# Substitutions in a minibinder against exodeoxyribonuclease III

Target, exodeoxyribonuclease III: MRILSWNVNGLRSALSKGLMDLVRKTSYDVLMFQEVKTNQIPIDFLAIPYKVFLNASRRKGYSGTLTLSNTEPISVKYGIGNEEFDSEGRVISLEFSSLYVINVYFPNSGEELKRLEYKIRFNHEFQKFVTSLPKPAVICGDFNVAHEEIDIARPKENENHAGFTSQEREWFHQFLLSGFVDTYRLFVKEGGHYTWWSYRFHARERNVGWRIDYCLVSEELKSRVRKADILTDLTGSDHAPVTLDIEV

Starting minibinder: MARKDRKGRVSLASRIRSLAESFRQELEFGREDGEEPAYTPEQVLEVLRIIIAQFARDYGPEAVAEDLREL

Predicted starting complex, target first:
Amino acid sequence: MRILSWNVNGLRSALSKGLMDLVRKTSYDVLMFQEVKTNQIPIDFLAIPYKVFLNASRRKGYSGTLTLSNTEPISVKYGIGNEEFDSEGRVISLEFSSLYVINVYFPNSGEELKRLEYKIRFNHEFQKFVTSLPKPAVICGDFNVAHEEIDIARPKENENHAGFTSQEREWFHQFLLSGFVDTYRLFVKEGGHYTWWSYRFHARERNVGWRIDYCLVSEELKSRVRKADILTDLTGSDHAPVTLDIEV
Amino acid sequence: MARKDRKGRVSLASRIRSLAESFRQELEFGREDGEEPAYTPEQVLEVLRIIIAQFARDYGPEAVAEDLREL
């Protein structure tokens, strides 16, 4: 199973920058998009050989997730089963014979950390949801946190900034220790590889970035992981896609 | 002659049902807040022609006939 995850920072914007060419020319089995900012499936996605799943935010033009699958799922779940955290279209879970494949868009802690408490509560409820599932999981998406100093270009300058607070990093670390594997770190041990760059100050050209997009797998799936990558050269968003090849 | 493997793949029947449900939802909810439907019936019919043709190219005409009997 070949999987792509991408925070597209507006699905219509990404489409105008060549997203459909990527979808048509690649052989991914599941594509997971975050921050789609739409409540309607673009007609472009109805004519491709994928089933389309949209979880729209109740707030128009905000958040939202979309998953494409060329493999028929047994079931689909939108959200995590918590009304407080299911209004922003952040989670789509597809059930397959041996595993779940989960698209997630974690909240951003916001300017001056105004949403930090909300994000941490979301994180704990998401963890409860995933650990209650009867099958192992692949979890891909935008986690809005850089795990360790190796995952961010300017760690000292960003201490206690949204995405690099001690609370966010501690939750992510404990989530991995609870039974999940950061698949990228199975293959790449060195720093300097990121998934997001500010549009300001030529940050992408200078590689002043953050690794905040991940594909995680349940520990029991670790031996089935064949490849994990960041597609740094794809520029249709301020995020780069992350990919996972896994035997299922 | 080289056809794609169908094992576990989304069937034509499943894609047609998903297309029909998407269009039904647009007709029922497109009036809310004065919004226009995202698709016209003509666009939906054209998409239907495209997905049938793609399925026939990928899996052959016998697979099309088989999946259409499930609708």
């Amino acid at each position: 199973m070949r999987i792509l995850s991408w925070n597209v920072n507006g699905l219509r914007s990404a489409l105008s920058k060549g997203l459909m060419d990527l979808v048509r020319k690649t052989s991914y089995d599941v594509l997971m998009f975050q921050e789609v900012k739409t409540n309607q499936i673009p007609i472009d996605f109805l004519a491709i050989p994928y089933k389309v799943f949209l979880n729209a935010s109740r707030r128009k033009g905000y958040s939202g997730t979309l998953t494409l699958s060329n493999t028929e799922p047994i079931s689909v779940k939108y959200g995590i089963g918590n009304e407080e955290f299911d209004s922003e279209g952040r989670v789509i879970s597809l059930e397959f014979s041996s595993l779940y494949v989960i698209n997630v868009y974690f909240p951003n802690s916001g300017e001056e950390l105004k949403r930090l408490e909300y994000k941490i509560r979301f994180n704990h409820e998401f963890q409860k949801f995933v650990t209650s599932l009867p099958k192992p999981a692949v979890i891909c998406g935008d986690f809005n946190v850089a795990h360790e100093e190796i995952d961010i270009a300017r760690p000292k300058e960003n201490e206690n900034h949204a995405g690099f607070t001690s609370q966010e990093r501690e939750w992510f670390h404990q989530f991995l220790l609870s039974g999940f594997v950061d698949t990228y770190r199975l293959f790449v041990k060195e720093g300097g590889h990121y998934t997001w760059w500010s549009y300001r100050f030529h940050a992408r050209e200078r590689n002043v970035g953050w690794r905040i997009d991940y594909c995680l797998v349940s520990e029991e799936l670790k031996s089935r992981v064949r490849k994990a990558d960041i597609l740094t050269d794809l520029t249709g968003s301020d995020h780069a896609p992350v990919t996972l090849d896994i035997e299922v | 002659m080289a056809r794609k493997d169908r094992k576990g793949r989304v069937s034509l029947a499943s894609r047609i049902r998903s297309l029909a449900e998407s269009f039904r939802q647009e007709l029922e909810f497109g009036r809310e807040d004065g919004e226009e439907p995202a698709y016209t019936p003509e666009q939906v019919l054209e998409v239907l022609r495209i997905i049938i043709a793609q399925f026939a190219r990928d899996y052959g005409p016998e697979a099309v006939a088989e999946d259409l009997r499930e609708l």

All structures and binding changes described here were predicted by computation rather than measured.

1. With S18Y, the predicted association of the binder with the target deteriorated. Binder S18, in helix 1, only grazed target K51, and the tyrosine candidate could not be placed reliably on the target. The site may have had too little room for an aromatic ring.

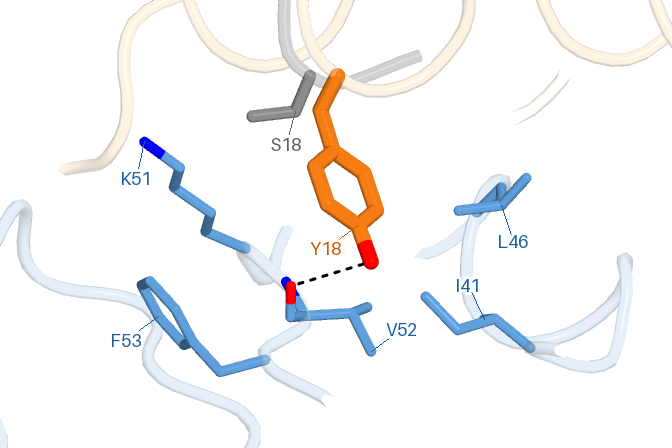
S18Y is shown with target I41, L46, K51, V52 and F53, with the old side chain gray, the new one orange and target residues blue. In every panel, a dashed line is a polar contact in that particular model; the text counts only contacts that most of the models share.

2. V10I was approximately binding-neutral in the model. Binder V10, in a loop, lay against target K51, N70 and T71 and shared a backbone hydrogen bond with N70. Isoleucine, also β-branched and hydrophobic, preserved these interactions and reached target Y50, but binder R9 lost its packing against target N70. The changes may have offset each other, and valine was retained.

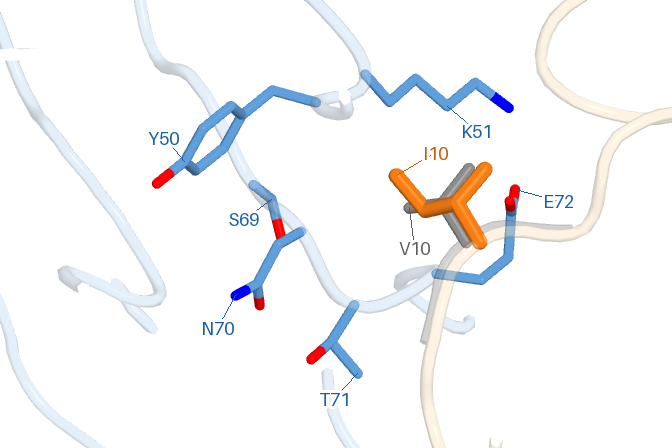
V10I is shown with target Y50, K51 and S69 through E72.

3. When R9L and L19F were introduced into the parent sequence, predicted binding was greatly weakened. Binder loop residue R9 had formed a salt bridge with target D29 and a hydrogen bond with target N70, while L19 in binder helix 1 had rested against target L46. No dependable complex emerged. Loss of arginine's polar interactions, crowding by phenylalanine, or both could have been responsible.

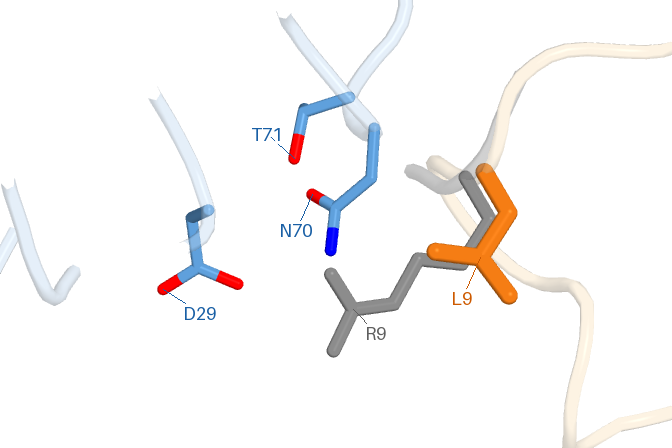
R9L is shown with target D29, N70 and T71.

4. With S22D, the modelled association worsened. S22, in binder helix 1, had lightly touched target I41 and L46, and the candidate's position on the target was uncertain. A carboxylate was probably costly to desolvate beside these hydrophobic side chains.

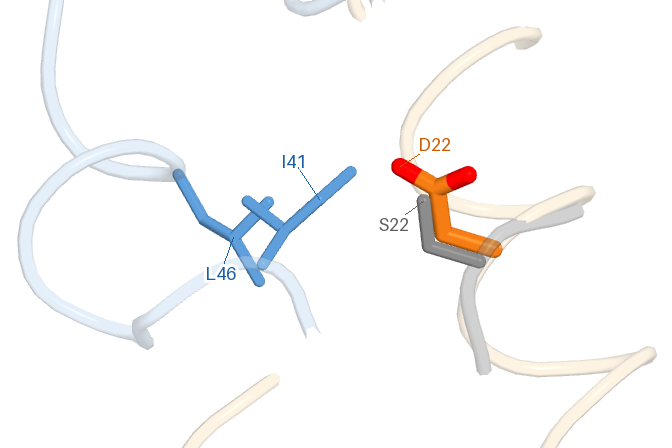
S22D is shown with target I41 and L46.

5. R15V was a large loss for predicted binding. From binder helix 1, R15 had donated a hydrogen bond to the backbone of target I48 and lain against target P49. Valine has neither arginine's reach nor its side-chain donors, which may explain why no reliable binding mode was found.

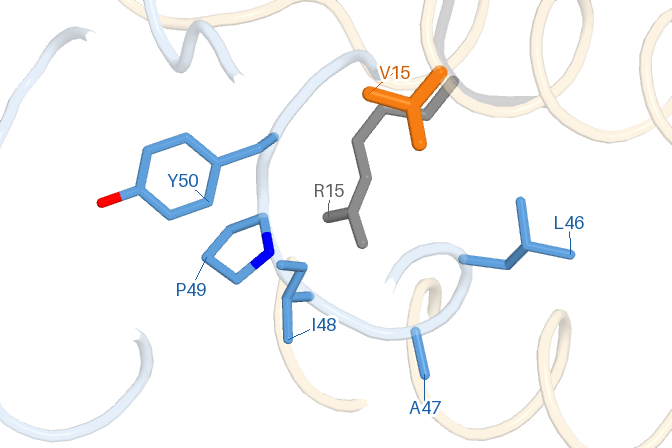
R15V is overlaid on the parent pose, with target L46 through Y50.

6. When S18T was introduced, computed binding improved, and this candidate became the parent sequence. Whereas serine had brushed only target K51, threonine lightly touched target L46, K51 and V52. Its extra methyl group plausibly filled a small space that could not accommodate tyrosine.

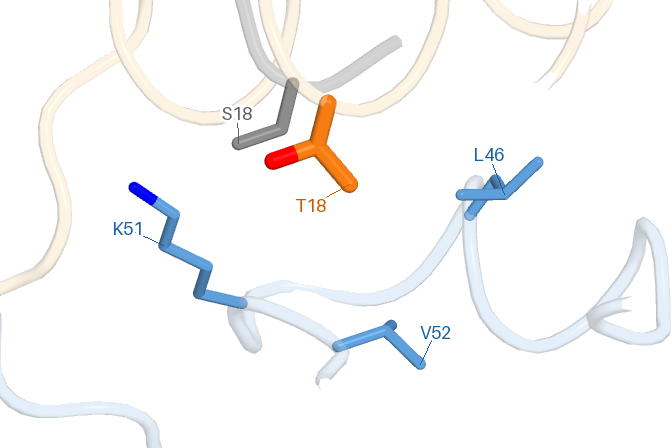
S18T is shown with target L46, K51 and V52.

7. With V10I and Q54A together, the predicted association deteriorated. Binder I10 kept valine's contacts and added target S69 and E72. In binder helix 2, however, Q54 had packed against target P49, and alanine made no persistent contact. Packing of binder R15 against target P49 and of binder Q43 against target I43 also disappeared. Because V10I alone had been neutral earlier, Q54A was the likelier cause, although it was not tested separately.

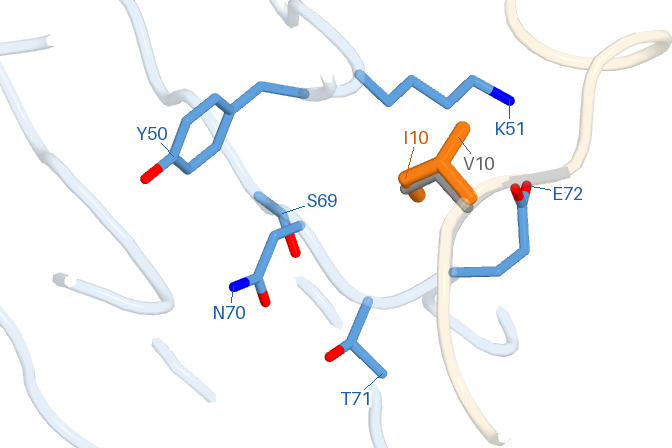
V10I is shown with target Y50, K51 and S69 through E72.

8. G30A with A65E was a predicted gain for binding, and both entered the parent sequence. G30, in binder helix 1, had grazed target N39 and Q40, whereas A30 made no lasting contact. Binder position 65, in helix 3, had none before or after. Binder E26 gained packing against target Q40, but the salt bridge from binder E35 to target K60 was lost, as was the packing of binder A38 and Q43 against target Q40 and I43, respectively. These contacts did not explain the gain. Alanine favors helices more than glycine does, but neither substitution could be credited individually.

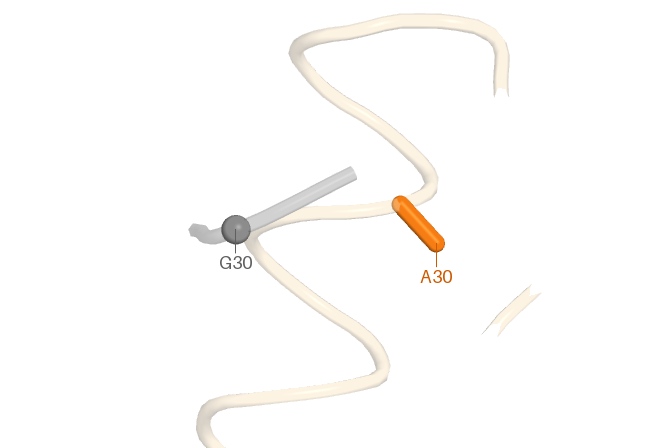
G30A is shown with the earlier binder overlaid on the new pose and no target residue near enough to draw.

9. When R15G was introduced into the parent sequence, modelled binding fell sharply, and the complex could not be predicted with confidence. Glycine removed the side chain that had engaged the target's I48 backbone and P49 ring. It may also have loosened binder helix 1, but the similar result with valine pointed to the missing arginine.

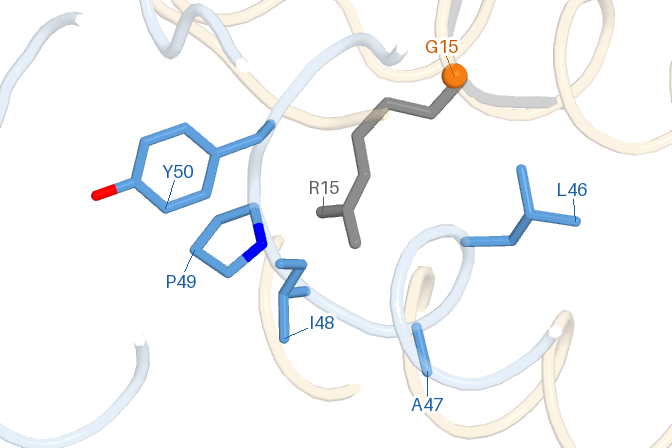
R15G is overlaid on the parent pose, with target L46 through Y50.

10. With S11T and Y39Q, both in binder loops, the computed association deteriorated severely. S11 had only skimmed target E72, and T11 made no stable contact. Y39 had hydrogen-bonded to the backbone of target I41 while covering target I43 and L46; glutamine kept the I43 contact and bonded to target D44 instead. The binder shifted, bringing its L19 and F23 against target I43 and its S22 to the target I41 backbone. It lost the hydrogen bond from its G8 to target E72 and the polar links from its R9 to target D29 and N70. Removal of the aromatic ring was a plausible trigger, though S11T could have contributed.

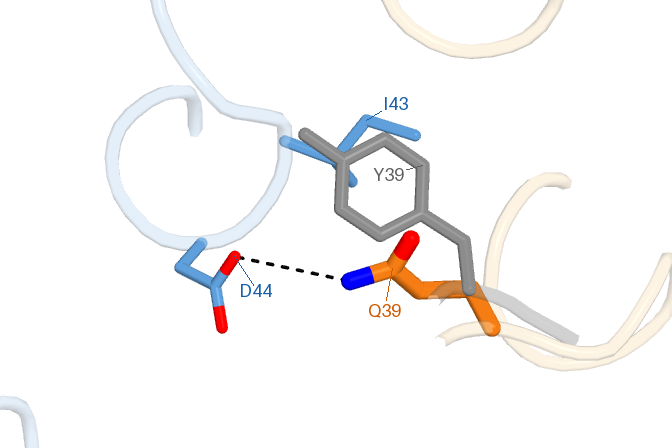
Y39Q is shown with target I43 and D44, the earlier binder overlaid on the new pose.

11. R15E with V47T was a large predicted loss for binding. V47, in binder helix 2, had nestled against target I43, L46 and A47, a hydrophobic patch probably ill suited to threonine's hydroxyl. Glutamate at binder position 15 could not donate arginine's hydrogen bond to the target I48 backbone. The candidate had no reliable placement, and since other replacements of R15 had been very damaging alone, the cost of V47T remained unknown.

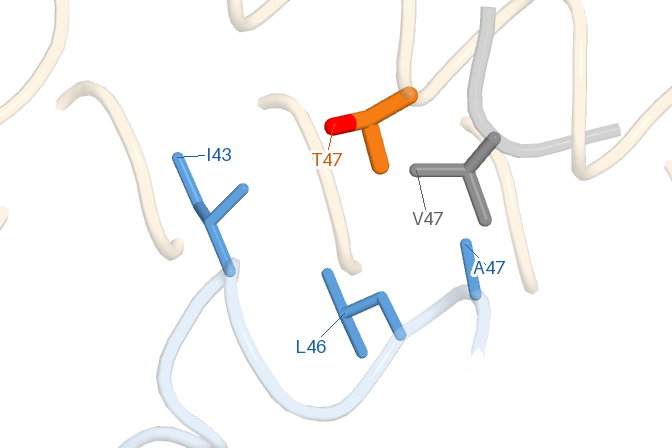
V47T is shown with target I43, L46 and A47.

12. When Q43M was introduced, predicted binding was left essentially unchanged. Q43, in binder helix 2, made only glancing contact with target I43, whereas methionine packed against it. The hydrophobic match brought no clear benefit, perhaps because the position was peripheral, and glutamine was retained.

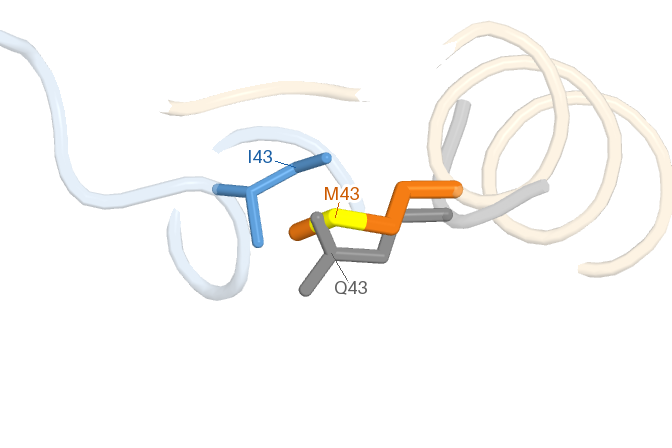
Q43M is shown with target I43.

13. With R15Y, the modelled association deteriorated greatly, and no trustworthy arrangement of the complex was obtained. Tyrosine is large and can donate a hydrogen bond, so those properties alone appeared insufficient. Arginine's flexible chain and charged tip probably suited target P49 and the I48 backbone better than a rigid ring did.

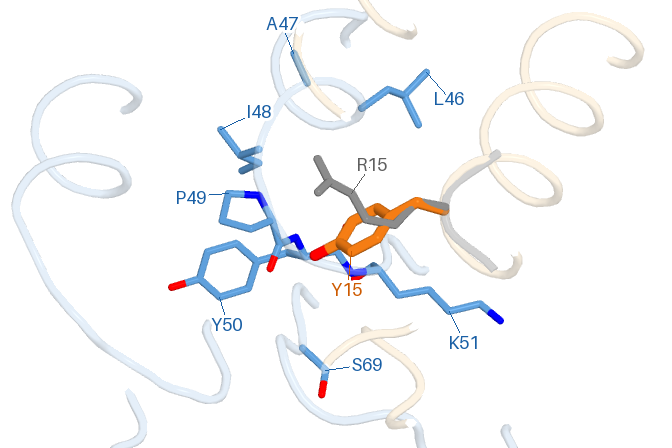
R15Y is overlaid on the parent pose, with target L46 through K51 and S69.

14. E26S was a gain for computed binding and was carried into the parent sequence. E26, in binder helix 1, had hydrogen-bonded to and packed against target Q40, which serine scarcely reached. In exchange, binder F29 settled against target N39 and Q40, and binder A38 regained its contact with Q40. The smaller side chain may have let its neighbors approach this target loop more closely.

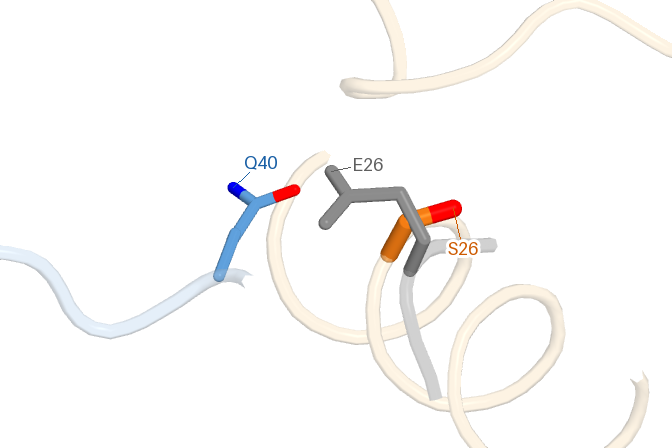
E26S is shown with target Q40.

15. When Y39L was introduced into the parent sequence, predicted binding was weakened. Leucine still met target I43 but lacked tyrosine's contact with target L46 and its hydrogen bond to the target I41 backbone. Binder S22 gained packing against target L46 while binder L19 lost it, and binder A38 parted from target Q40. Hydrophobicity alone apparently could not replace tyrosine's ring and hydroxyl.

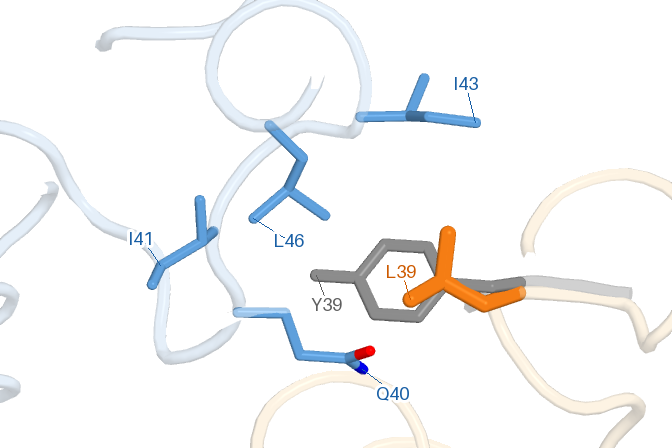
Y39L is shown with target Q40, I41, I43 and L46.

The best design carried S18T, E26S, G30A and A65E. It had a confidently modelled interface and was predicted to bind far better than the starting minibinder.

Final sequence: MARKDRKGRVSLASRIRTLAESFRQSLEFAREDGEEPAYTPEQVLEVLRIIIAQFARDYGPEAVEEDLREL

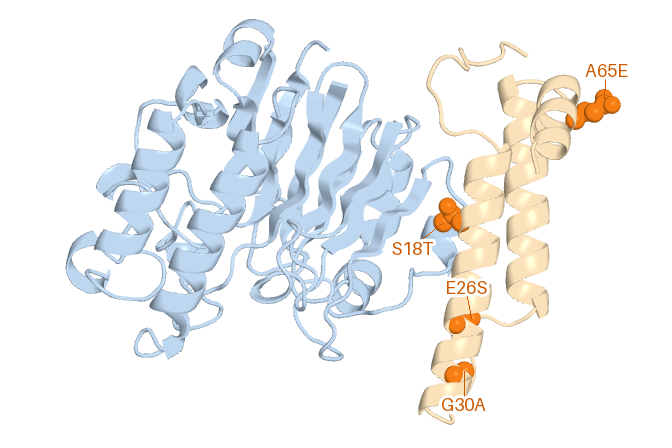
The final complex is shown with the target pale blue, the binder pale orange and side chains that differ from the start as orange spheres.

Against this target, the predictions favored side chains that combined packing with a hydrogen bond to the target backbone. The clearest was binder R15, at target I48 and P49, where every candidate lacking arginine fared far worse. Binder Y39 played a similar role at target I41, I43 and L46. Around them, the binder's aliphatic L19, V47 and I51 covered the hydrophobic patch of target I43, L46 and A47. Binder G8 and V10 paired with the backbone of target E72 and N70, supported by hydrogen bonds from binder S14 and by salt bridges from binder R9 to target D29 and binder D33 to target K60. Most of these supporting contacts were not tested individually.

The predictions also favored small side chains at binder positions 18 (threonine) and 26 (serine), along with A30 and E65 as a pair. They disfavored an aromatic ring at binder position 18, a negative charge at 22, the replacements tried for R15 and Y39, and the pairs R9L with L19F and V10I with Q54A. Added hydrophobic contact at binder position 10 or 43 brought no predicted advantage.